Student: The target is bacterial methylglyoxal synthase: MNIALVAHDNCKKDLVRWAREHVNELKGHRLTCTGTTGRLIDAALRELLGDESPSTPVECLKSGPLGGDQQMGSRIAEGRIDALIFFWDPMLAQPHDVDVKALLRISNLYNIPTACNVATANCLVSSPAFLQEHPQSTYDFSEYTERSLS

The starting minibinder is: SGRAKRRFEEVLERYGKEADPEFREAFERAIEVARNPDISLIDFLLEAEDIFNRYVEEGKEKGYPEEKLQRQVDDYEALEDELMEIFVEALQ

In silico complex, binder last:
């Protein structure tokens, strides 16, 4: 699977520590991150795994100010992301709300497993369903495109 | 390792020497963290980022000029690249 790990605001510490705690659940998967989060997670997991470290490094998209969240949304829409772990701070200023809403909307539209806090992320990676394929979307768009002359 | 932490200190000292006076304390606080014998290298990297982010946020609250704030952000990005390279080398 390809698992997206994204942290906004001051949530990078929580996400890196979470990834370290779940190294055994993560090590068999590809990881895609935005910004410097990916460099930190790759380094943190290699520190724990040593010689067992995967040959493929964590993929690092651009940082948020350089369009990383848009890159991630495109990846989700293309079916290239199988799960999203996305930590963000609900107490911070409104401009982050637009980016958060955009990423969550596309993840919901394409029906990928999504966790936005540590408790949900723990449930997700320990679930037998975590490795199961999910439909790319639960929405049927054919109603909008197949109607004619109505 | 202790060698990596000494290299972290050297880099922090170099950047702190040239930093705007308003941000020099951030480098001193980060050096103190690097000198903690019990901290892991990855936990140091996380704490250093937290320290610098707090000083930038405090500077915004104090009304520092935007160009000073931007210089500190740019300096930290260059610093972080060097610290990350030291960390990666220590894993080899």
């Amino acid at each position: 699977m390809n698992i997206a790990l994204v942290a906004h605001d001051n949530c990078k510490k929580d996400l890196v520590r979470w990834a370290r705690e779940h190294v055994n659940e993560l090590k068999g998967h590809r990881l895609t991150c935005t910004g410097t989060t990916g460099r930190l997670i790759d380094a943190a997991l290699r520190e724990l795994l040593g010689d067992e470290s995967p040959s493929t490094p964590v993929e690092c998209l651009k940082s948020g100010p350089l369009g990383g969240d848009q890159q991630m949304g495109s990846r989700i829409a293309e079916g290239r992301i199988d799960a999203l772990i996305f930590f963000w701070d609900p107490m911070l200023a409104q401009p982050h709300d637009v980016d958060v809403k955009a990423l969550l909307r596309i993840s919901n539209l394409y029906n990928i497993p999504t966790a936005c806090n540590v408790a949900t992320a723990n449930c997700l990676v320990s679930s037998p369903a975590f490795l199961q394929e999910h439909p790319q979307s639960t929405y049927d768009f054919s109603e909008y495109t197949e109607r004619s002359l109505s | 390792s202790g060698r990596a932490k000494r290299r972290f200190e050297e880099v922090l000292e170099r950047y702190g020497k040239e930093a705007d006076p308003e941000f020099r304390e951030a480098f001193e606080r980060a050096i103190e963290v690097a000198r903690n014998p019990d901290i892991s290298l990855i936990d140091f990297l996380l704490e250093a980022e937290d320290i610098f982010n707090r000083y930038v946020e405090e500077g915004k609250e104090k009304g520092y000029p935007e160009e000073k704030l931007q210089r500190q952000v740019d300096d930290y990005e260059a610093l972080e690249d060097e610290l990350m390279e030291i960390f990666v080398e220590a894993l080899q």

Tutor: All structures and binding effects here come from computed models of the complex, not from measurements.

Student: Does Asp81→Glu in the binder give the target a stronger partner than the starting design?

Tutor: No, the prediction is an equivalent one. Binder Asp81, on helix 4, forms a salt bridge with target Arg39, and glutamate keeps it. The long, flexible arginine seems able to meet either acid. The starting design remains the template, the best design so far, on which each change is made.

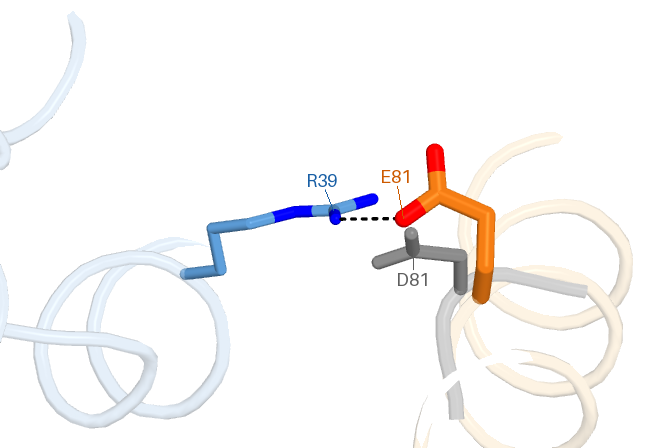
Binder Asp81→Glu beside target Arg39, with the old side chain gray, the new one orange and the target blue. Here and below, any dashes link polar atoms that lie close in one sampled model; a bond that most other predictions lack is treated as absent in the text.

Student: Is Leu46→Asp/Glu47→Leu bad news for binding?

Tutor: Yes, predicted binding suffers. On binder helix 3, Leu46 rests against target Lys13 and Val16, while the binder's Glu47 pairs with the charge of that lysine. The variant cannot be placed reliably on the target. Removing both a nonpolar contact and a salt bridge is a plausible cause, but their effects cannot be separated.

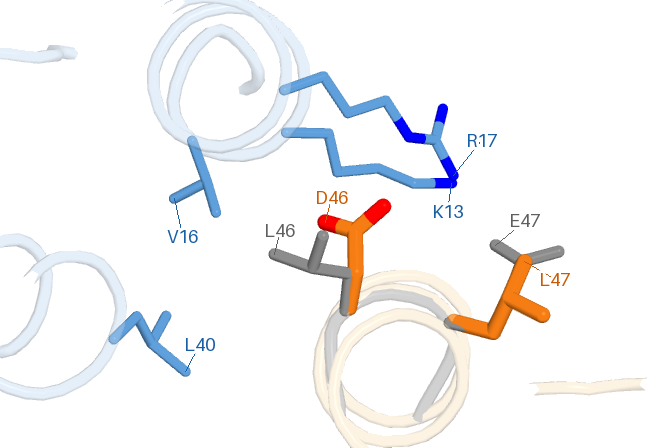
Binder Leu46→Asp/Glu47→Leu laid onto the template's pose, near target Lys13, Val16, Arg17 and Leu40.

Student: Would Leu46→Gln/Phe87→Ser be bad news for the binder's hold?

Tutor: Yes, the models make it bad news, and leave the binder's position uncertain. Glutamine puts a polar group where binder Leu46 meets target Lys13 and Val16. On helix 4, serine removes the ring that lies against target Ala43 and Glu47. Lost packing at either place could be responsible.

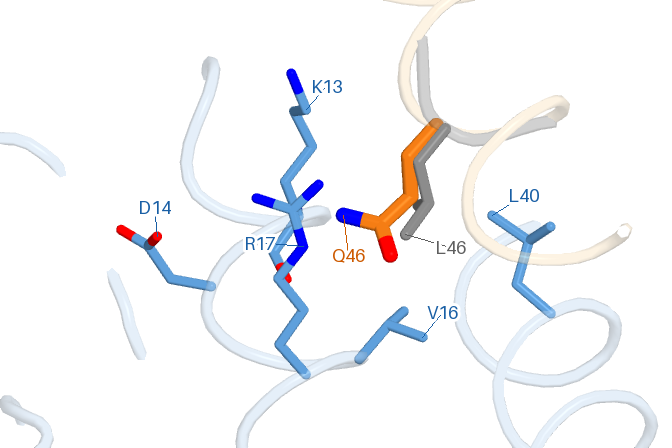
Binder Leu46→Gln laid onto the template's pose, near target Lys13, Val16 and Leu40.

Student: Does Arg6→Lys strengthen binding to the target?

Tutor: No, predicted binding stays about the same. Binder position 6 is on helix 1, and neither side chain makes a consistent contact with the target. Exchanging one positive residue for another away from the interface would be expected to matter little.

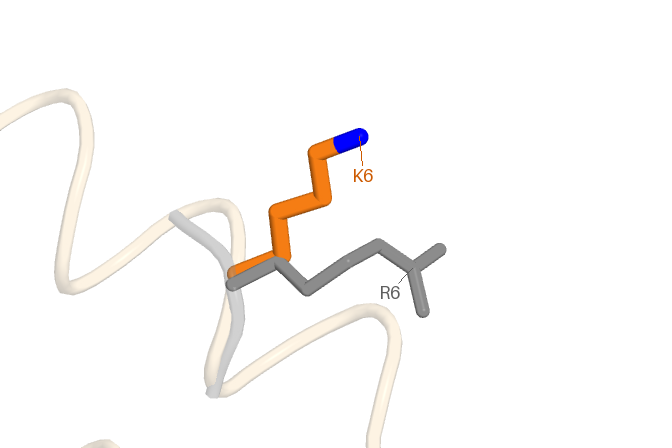
Binder Arg6→Lys, with no target residue close enough to draw.

Student: Does Glu49→Tyr tend to improve or spoil binding?

Tutor: It seems to do neither in the models. Binder Glu49, on helix 3, lies against target Lys12 and forms a salt bridge with it. Tyrosine gives that up to touch target Leu40, while binder Leu45 loses its own contact with that leucine. The gain may roughly offset the losses, and the template keeps glutamate.

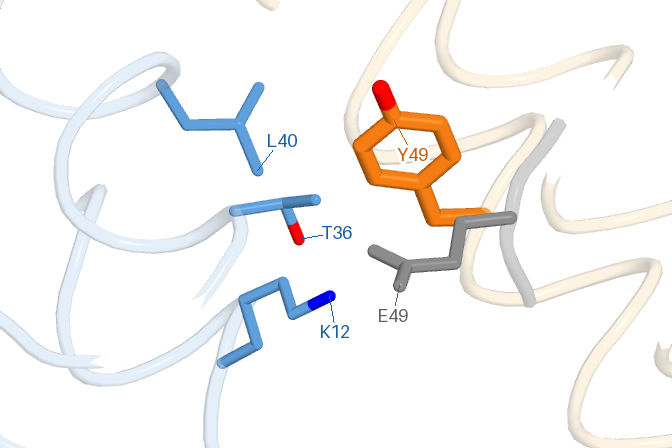
Binder Glu49→Tyr with target Lys12, Thr36 and Leu40.

Student: Does Leu45→Gly give the target a stronger partner than the template?

Tutor: No, a weaker one is predicted, with no dependable docking arrangement. Binder Leu45, on helix 3, makes a hydrophobic contact with target Leu40. Glycine has no side chain to offer there and also tends to destabilize helices, so either effect may contribute.

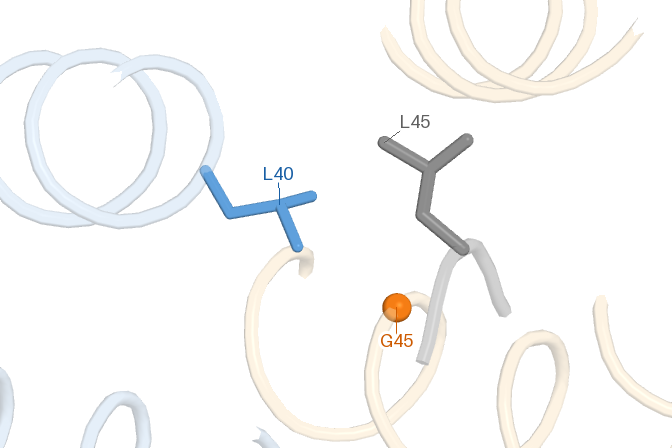
Binder Leu45→Gly laid onto the template's pose, beside target Leu40.

Student: Is Leu91→His bad news for binding?

Tutor: Yes, modelled binding suffers. Binder Leu91, near the end of helix 4, leans on target Glu47. A glutamate has nonpolar carbons behind its charged tip, which leucine may cover better than a polar ring can. That is an inference, since the variant's placement is too uncertain to show what histidine does.

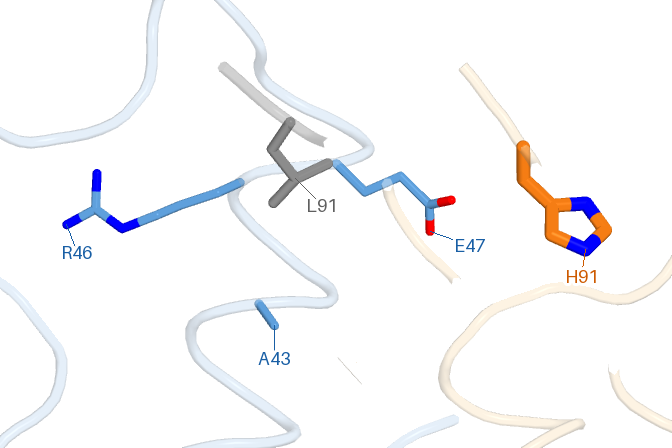
Binder Leu91→His laid onto the template's pose, near target Ala43, Arg46 and Glu47.

Student: And is Ile51→Leu bad news for the binder?

Tutor: No, the prediction is neither good nor bad. Binder position 51 shares helix 3 with several contact residues, but neither isoleucine nor leucine steadily touches the target from there. The change also preserves size and hydrophobic character.

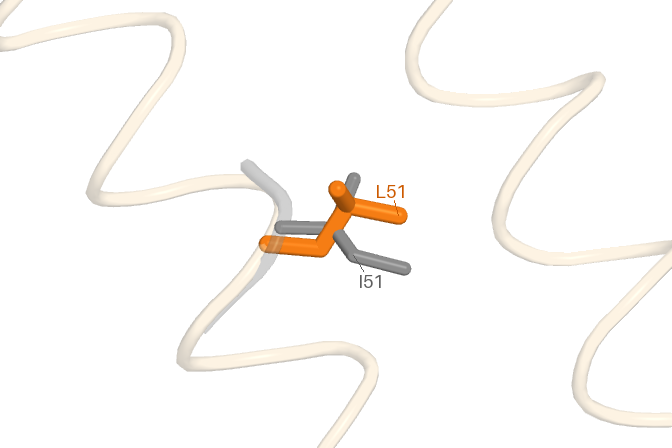
Binder Ile51→Leu, with no target residue near enough to be shown.

Student: Does Leu91→Arg strengthen binding?

Tutor: No, binding is predicted to weaken. Arginine could in principle pair with target Glu47, which binder Leu91 touches, but no trustworthy complex emerges. Together with the histidine result, this suggests that the position prefers nonpolar packing, even beside an acid. The starting design is still the template.

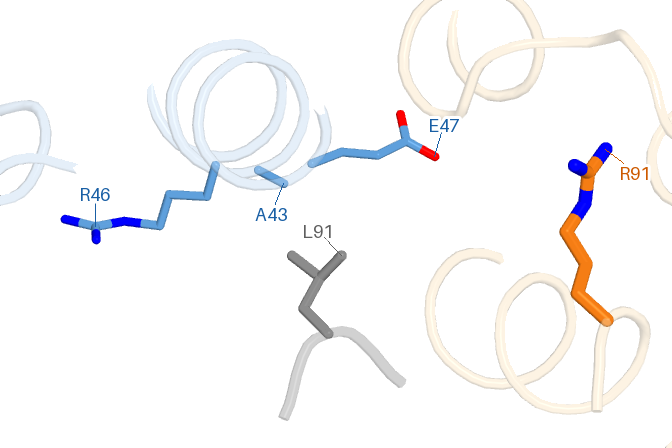
Binder Leu91→Arg laid onto the template's pose, near target Ala43, Arg46 and Glu47.

Student: Does Asp50→Asn tend to improve or spoil binding?

Tutor: It improves predicted binding greatly, and this variant becomes the template. Binder Asp50, on helix 3, lies against target Lys13 in a salt bridge. Asparagine instead touches target Asp9 and hydrogen-bonds to target Lys12. A neutral amide probably sits beside that aspartate more comfortably than another negative charge would.

The whole binder also shifts. Its Ile42 moves from target Ala44 to Leu40, its Asp43 meets target Lys13, its Leu46 leaves target Val16, and its Glu49 trades packing against target Lys12 for Gly35. The benefit may come from this new seating as much as from the amide's own contacts.

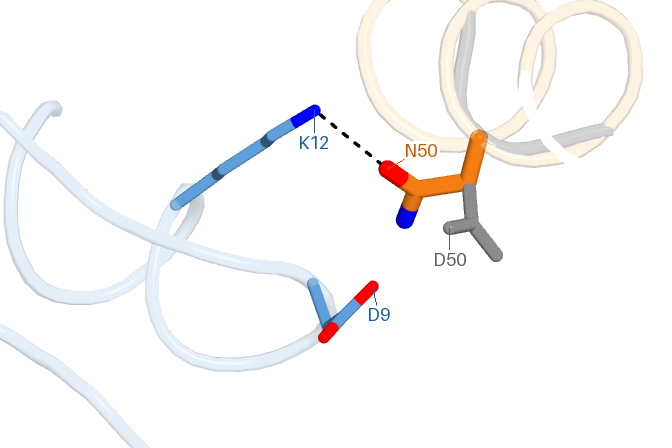
Binder Asp50→Asn with target Asp9 and Lys12, the old binder laid onto the new pose.

Student: Does Leu46→Val/Leu91→His give the target a stronger partner than this new template?

Tutor: No, a far weaker one is predicted, without a reliable placement. Binder Leu46 now nestles among target Lys12, Lys13, Thr36 and Leu40, and the shorter valine may not fill that space. Histidine replaces the binder leucine that touches target Glu47. It is unfavorable alone in the starting design, so valine's share of the loss is unknown.

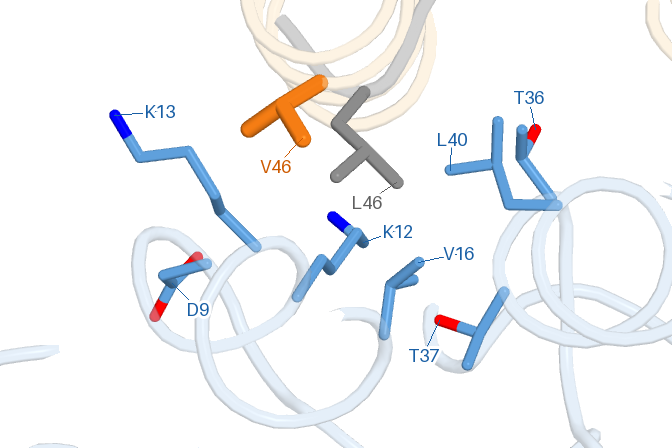
Binder Leu46→Val amid target residues including Lys12, Lys13, Thr36 and Leu40.

Student: Is Ile42→Glu/Glu57→Leu bad news for binding?

Tutor: No, it is neutral news in the models. On binder helix 3, the new Glu42 keeps the contact with target Leu40 and adds a salt bridge to target Arg20, while leucine at 57 touches target Pro65 as glutamate does. Binder Asn53 also reaches target Leu66. However, binder Tyr76 loses its hydrogen bond to target Thr36, and binder Glu77 its salt bridge to target Lys62. These effects may cancel, and neither change is kept.

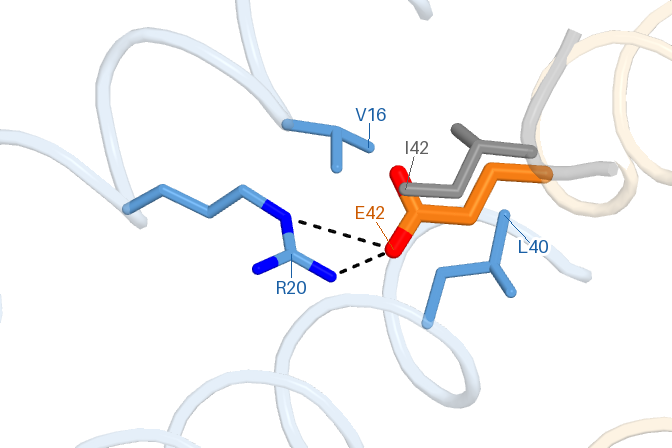
Binder Ile42→Glu with target Val16, Arg20 and Leu40.

Student: Would Leu45→Tyr/Phe87→Tyr be bad news for the binder's hold?

Tutor: Yes, very bad news for predicted binding. Both tyrosines touch target Leu40, like the residues they replace, and binder Tyr45 also reaches target Thr36. Binder Asp43 gains a salt bridge to target Lys13, but binder Ile42 comes away from target Leu40. Extra bulk may disturb the fit around that leucine, though this pair cannot show which change is responsible.

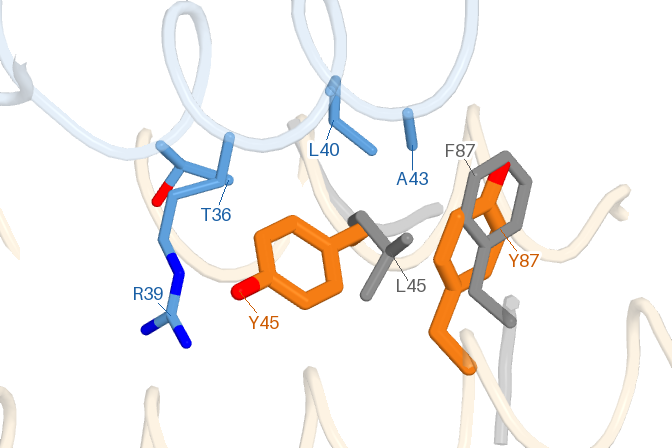
Binder Leu45→Tyr/Phe87→Tyr with target Thr36, Arg39, Leu40 and Ala43.

Student: Does Glu57→Leu alone strengthen binding?

Tutor: No, computed binding stays about the same. Binder Glu57 rests on target Pro65, whereas leucine only grazes it. The links from binder Tyr76 to target Thr36 and from binder Glu77 to target Lys62 disappear again, which ties their loss to this change. The contacts do not explain why that costs so little. The template keeps glutamate.

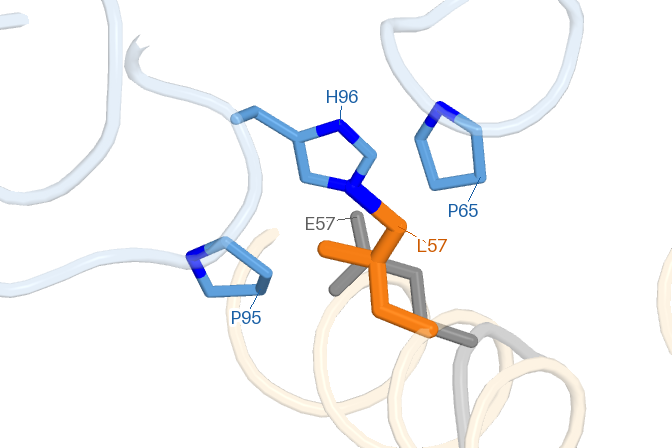
Binder Glu57→Leu with target Pro65, Pro95 and His96.

Student: Does Asn53→Glu tend to improve or spoil binding?

Tutor: It is predicted to improve it, and joins Asn50 in the template. Binder Asn53, on helix 3, hydrogen-bonds to target Ser63 and touches target Pro65. Glutamate keeps the proline contact and forms a salt bridge with target Lys12, the likely source of the gain. Elsewhere, binder Glu80 gains a hydrogen bond to the backbone of target Thr36, and binder Glu49 loses contact with target Gly35.

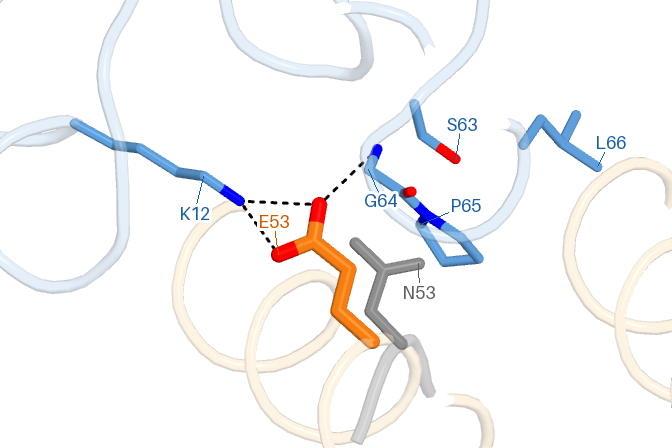
Binder Asn53→Glu with target Lys12, Ser63, Gly64, Pro65 and Leu66.

Student: Does Leu45→Phe give the target a stronger partner than that template?

Tutor: No, the prediction is a much weaker one. The ring keeps leucine's contact with target Leu40 and adds target Thr36, and the binder's Glu47 gains a salt bridge to target Lys13. But target Thr36 loses its packing with binder Leu46 and its backbone hydrogen bond with binder Glu80, while binder Met84 leaves target Leu40. A ring here seems to crowd out its neighbors, which would also fit the variant with tyrosine at 45.

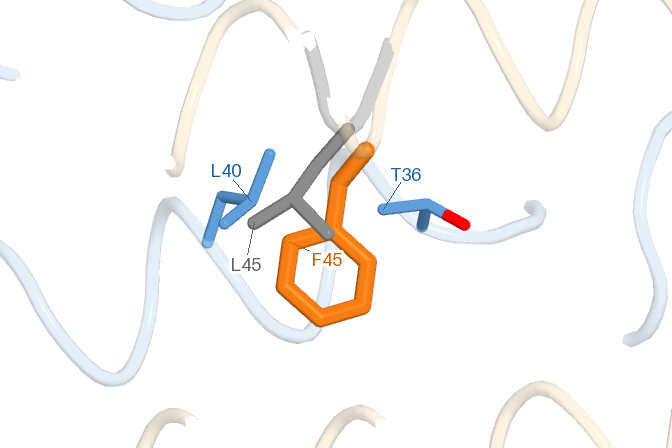
Binder Leu45→Phe with target Thr36 and Leu40.

Student: Is Val56→Tyr/Phe87→Tyr bad news for binding?

Tutor: No, good news: predicted binding rises, and both changes enter the template. Binder Val56, on helix 3, has no regular target contact, but the longer tyrosine reaches target Leu66. Binder Tyr87 rests on target Leu40 as phenylalanine does. Binder Glu49 also regains target Gly35, and binder Asn50 settles against target Lys12. The added hydrophobic contact at 56 is a plausible explanation, but neither change is tested alone.

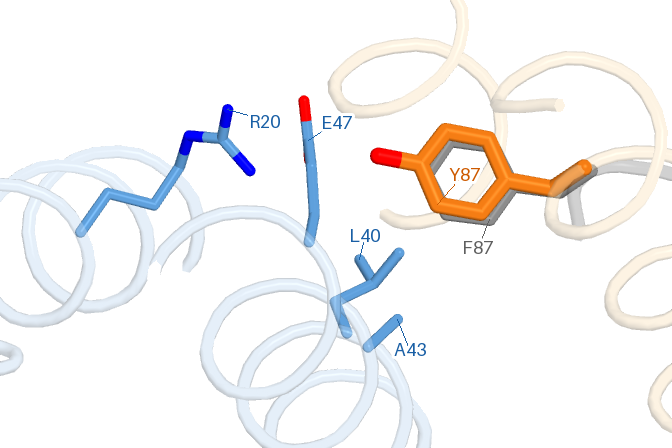
Binder Phe87→Tyr with target Arg20, Leu40, Ala43 and Glu47.

Student: Would Leu45→Gln/Glu53→Tyr be bad news for the binder?

Tutor: Yes, predicted binding falls sharply, and the binder's position becomes uncertain. Glutamine puts a polar group where binder Leu45 meets target Leu40. Tyrosine removes the binder acid that, in this template, pairs with target Lys12, hydrogen-bonds to target Ser63 and touches target Pro65. Either loss could matter.

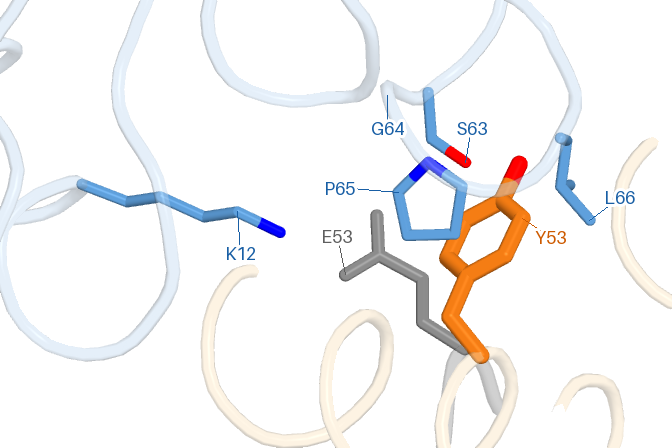
Binder Glu53→Tyr laid onto the template's pose, near target Lys12, Ser63, Pro65 and Leu66.

Student: Which design is best overall?

Tutor: The one carrying Asp50→Asn/Asn53→Glu/Val56→Tyr/Phe87→Tyr. It is predicted to bind far better than the starting design, and its interface is modelled with confidence. Its sequence is: SGRAKRRFEEVLERYGKEADPEFREAFERAIEVARNPDISLIDFLLEAENIFERYYEEGKEKGYPEEKLQRQVDDYEALEDELMEIYVEALQ

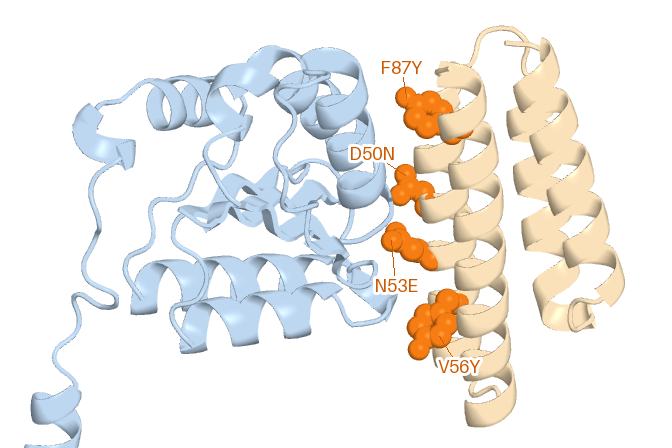
The whole final complex, with the target pale blue, the binder pale orange and the side chains that differ from the start as orange spheres.

Student: What does this target want from a binder?

Tutor: The predictions favor two helices that gather nonpolar side chains around target Leu40, here binder Ile42, Leu45, Leu46, Met84 and the ring at 87. Leucine is preferred at binder 45, at 46, where the evidence comes only from paired changes, and at 91, against target Glu47.

Around that patch, they favor a neutral amide at binder 50, beside target Asp9 and Lys12, and glutamate at binder 53 to pair with that lysine, as binder Glu49 also does. Either acid at binder 81 suits target Arg39. Tyrosine at binder 56, reaching target Leu66, is favored at least together with tyrosine at 87. Binder positions 42, 49 and 57 tolerate the alternatives tried.

The predictions argue against glycine or an aromatic ring at binder 45, aspartate at 50, histidine or arginine at 91 and, less certainly, shorter or polar side chains at 46.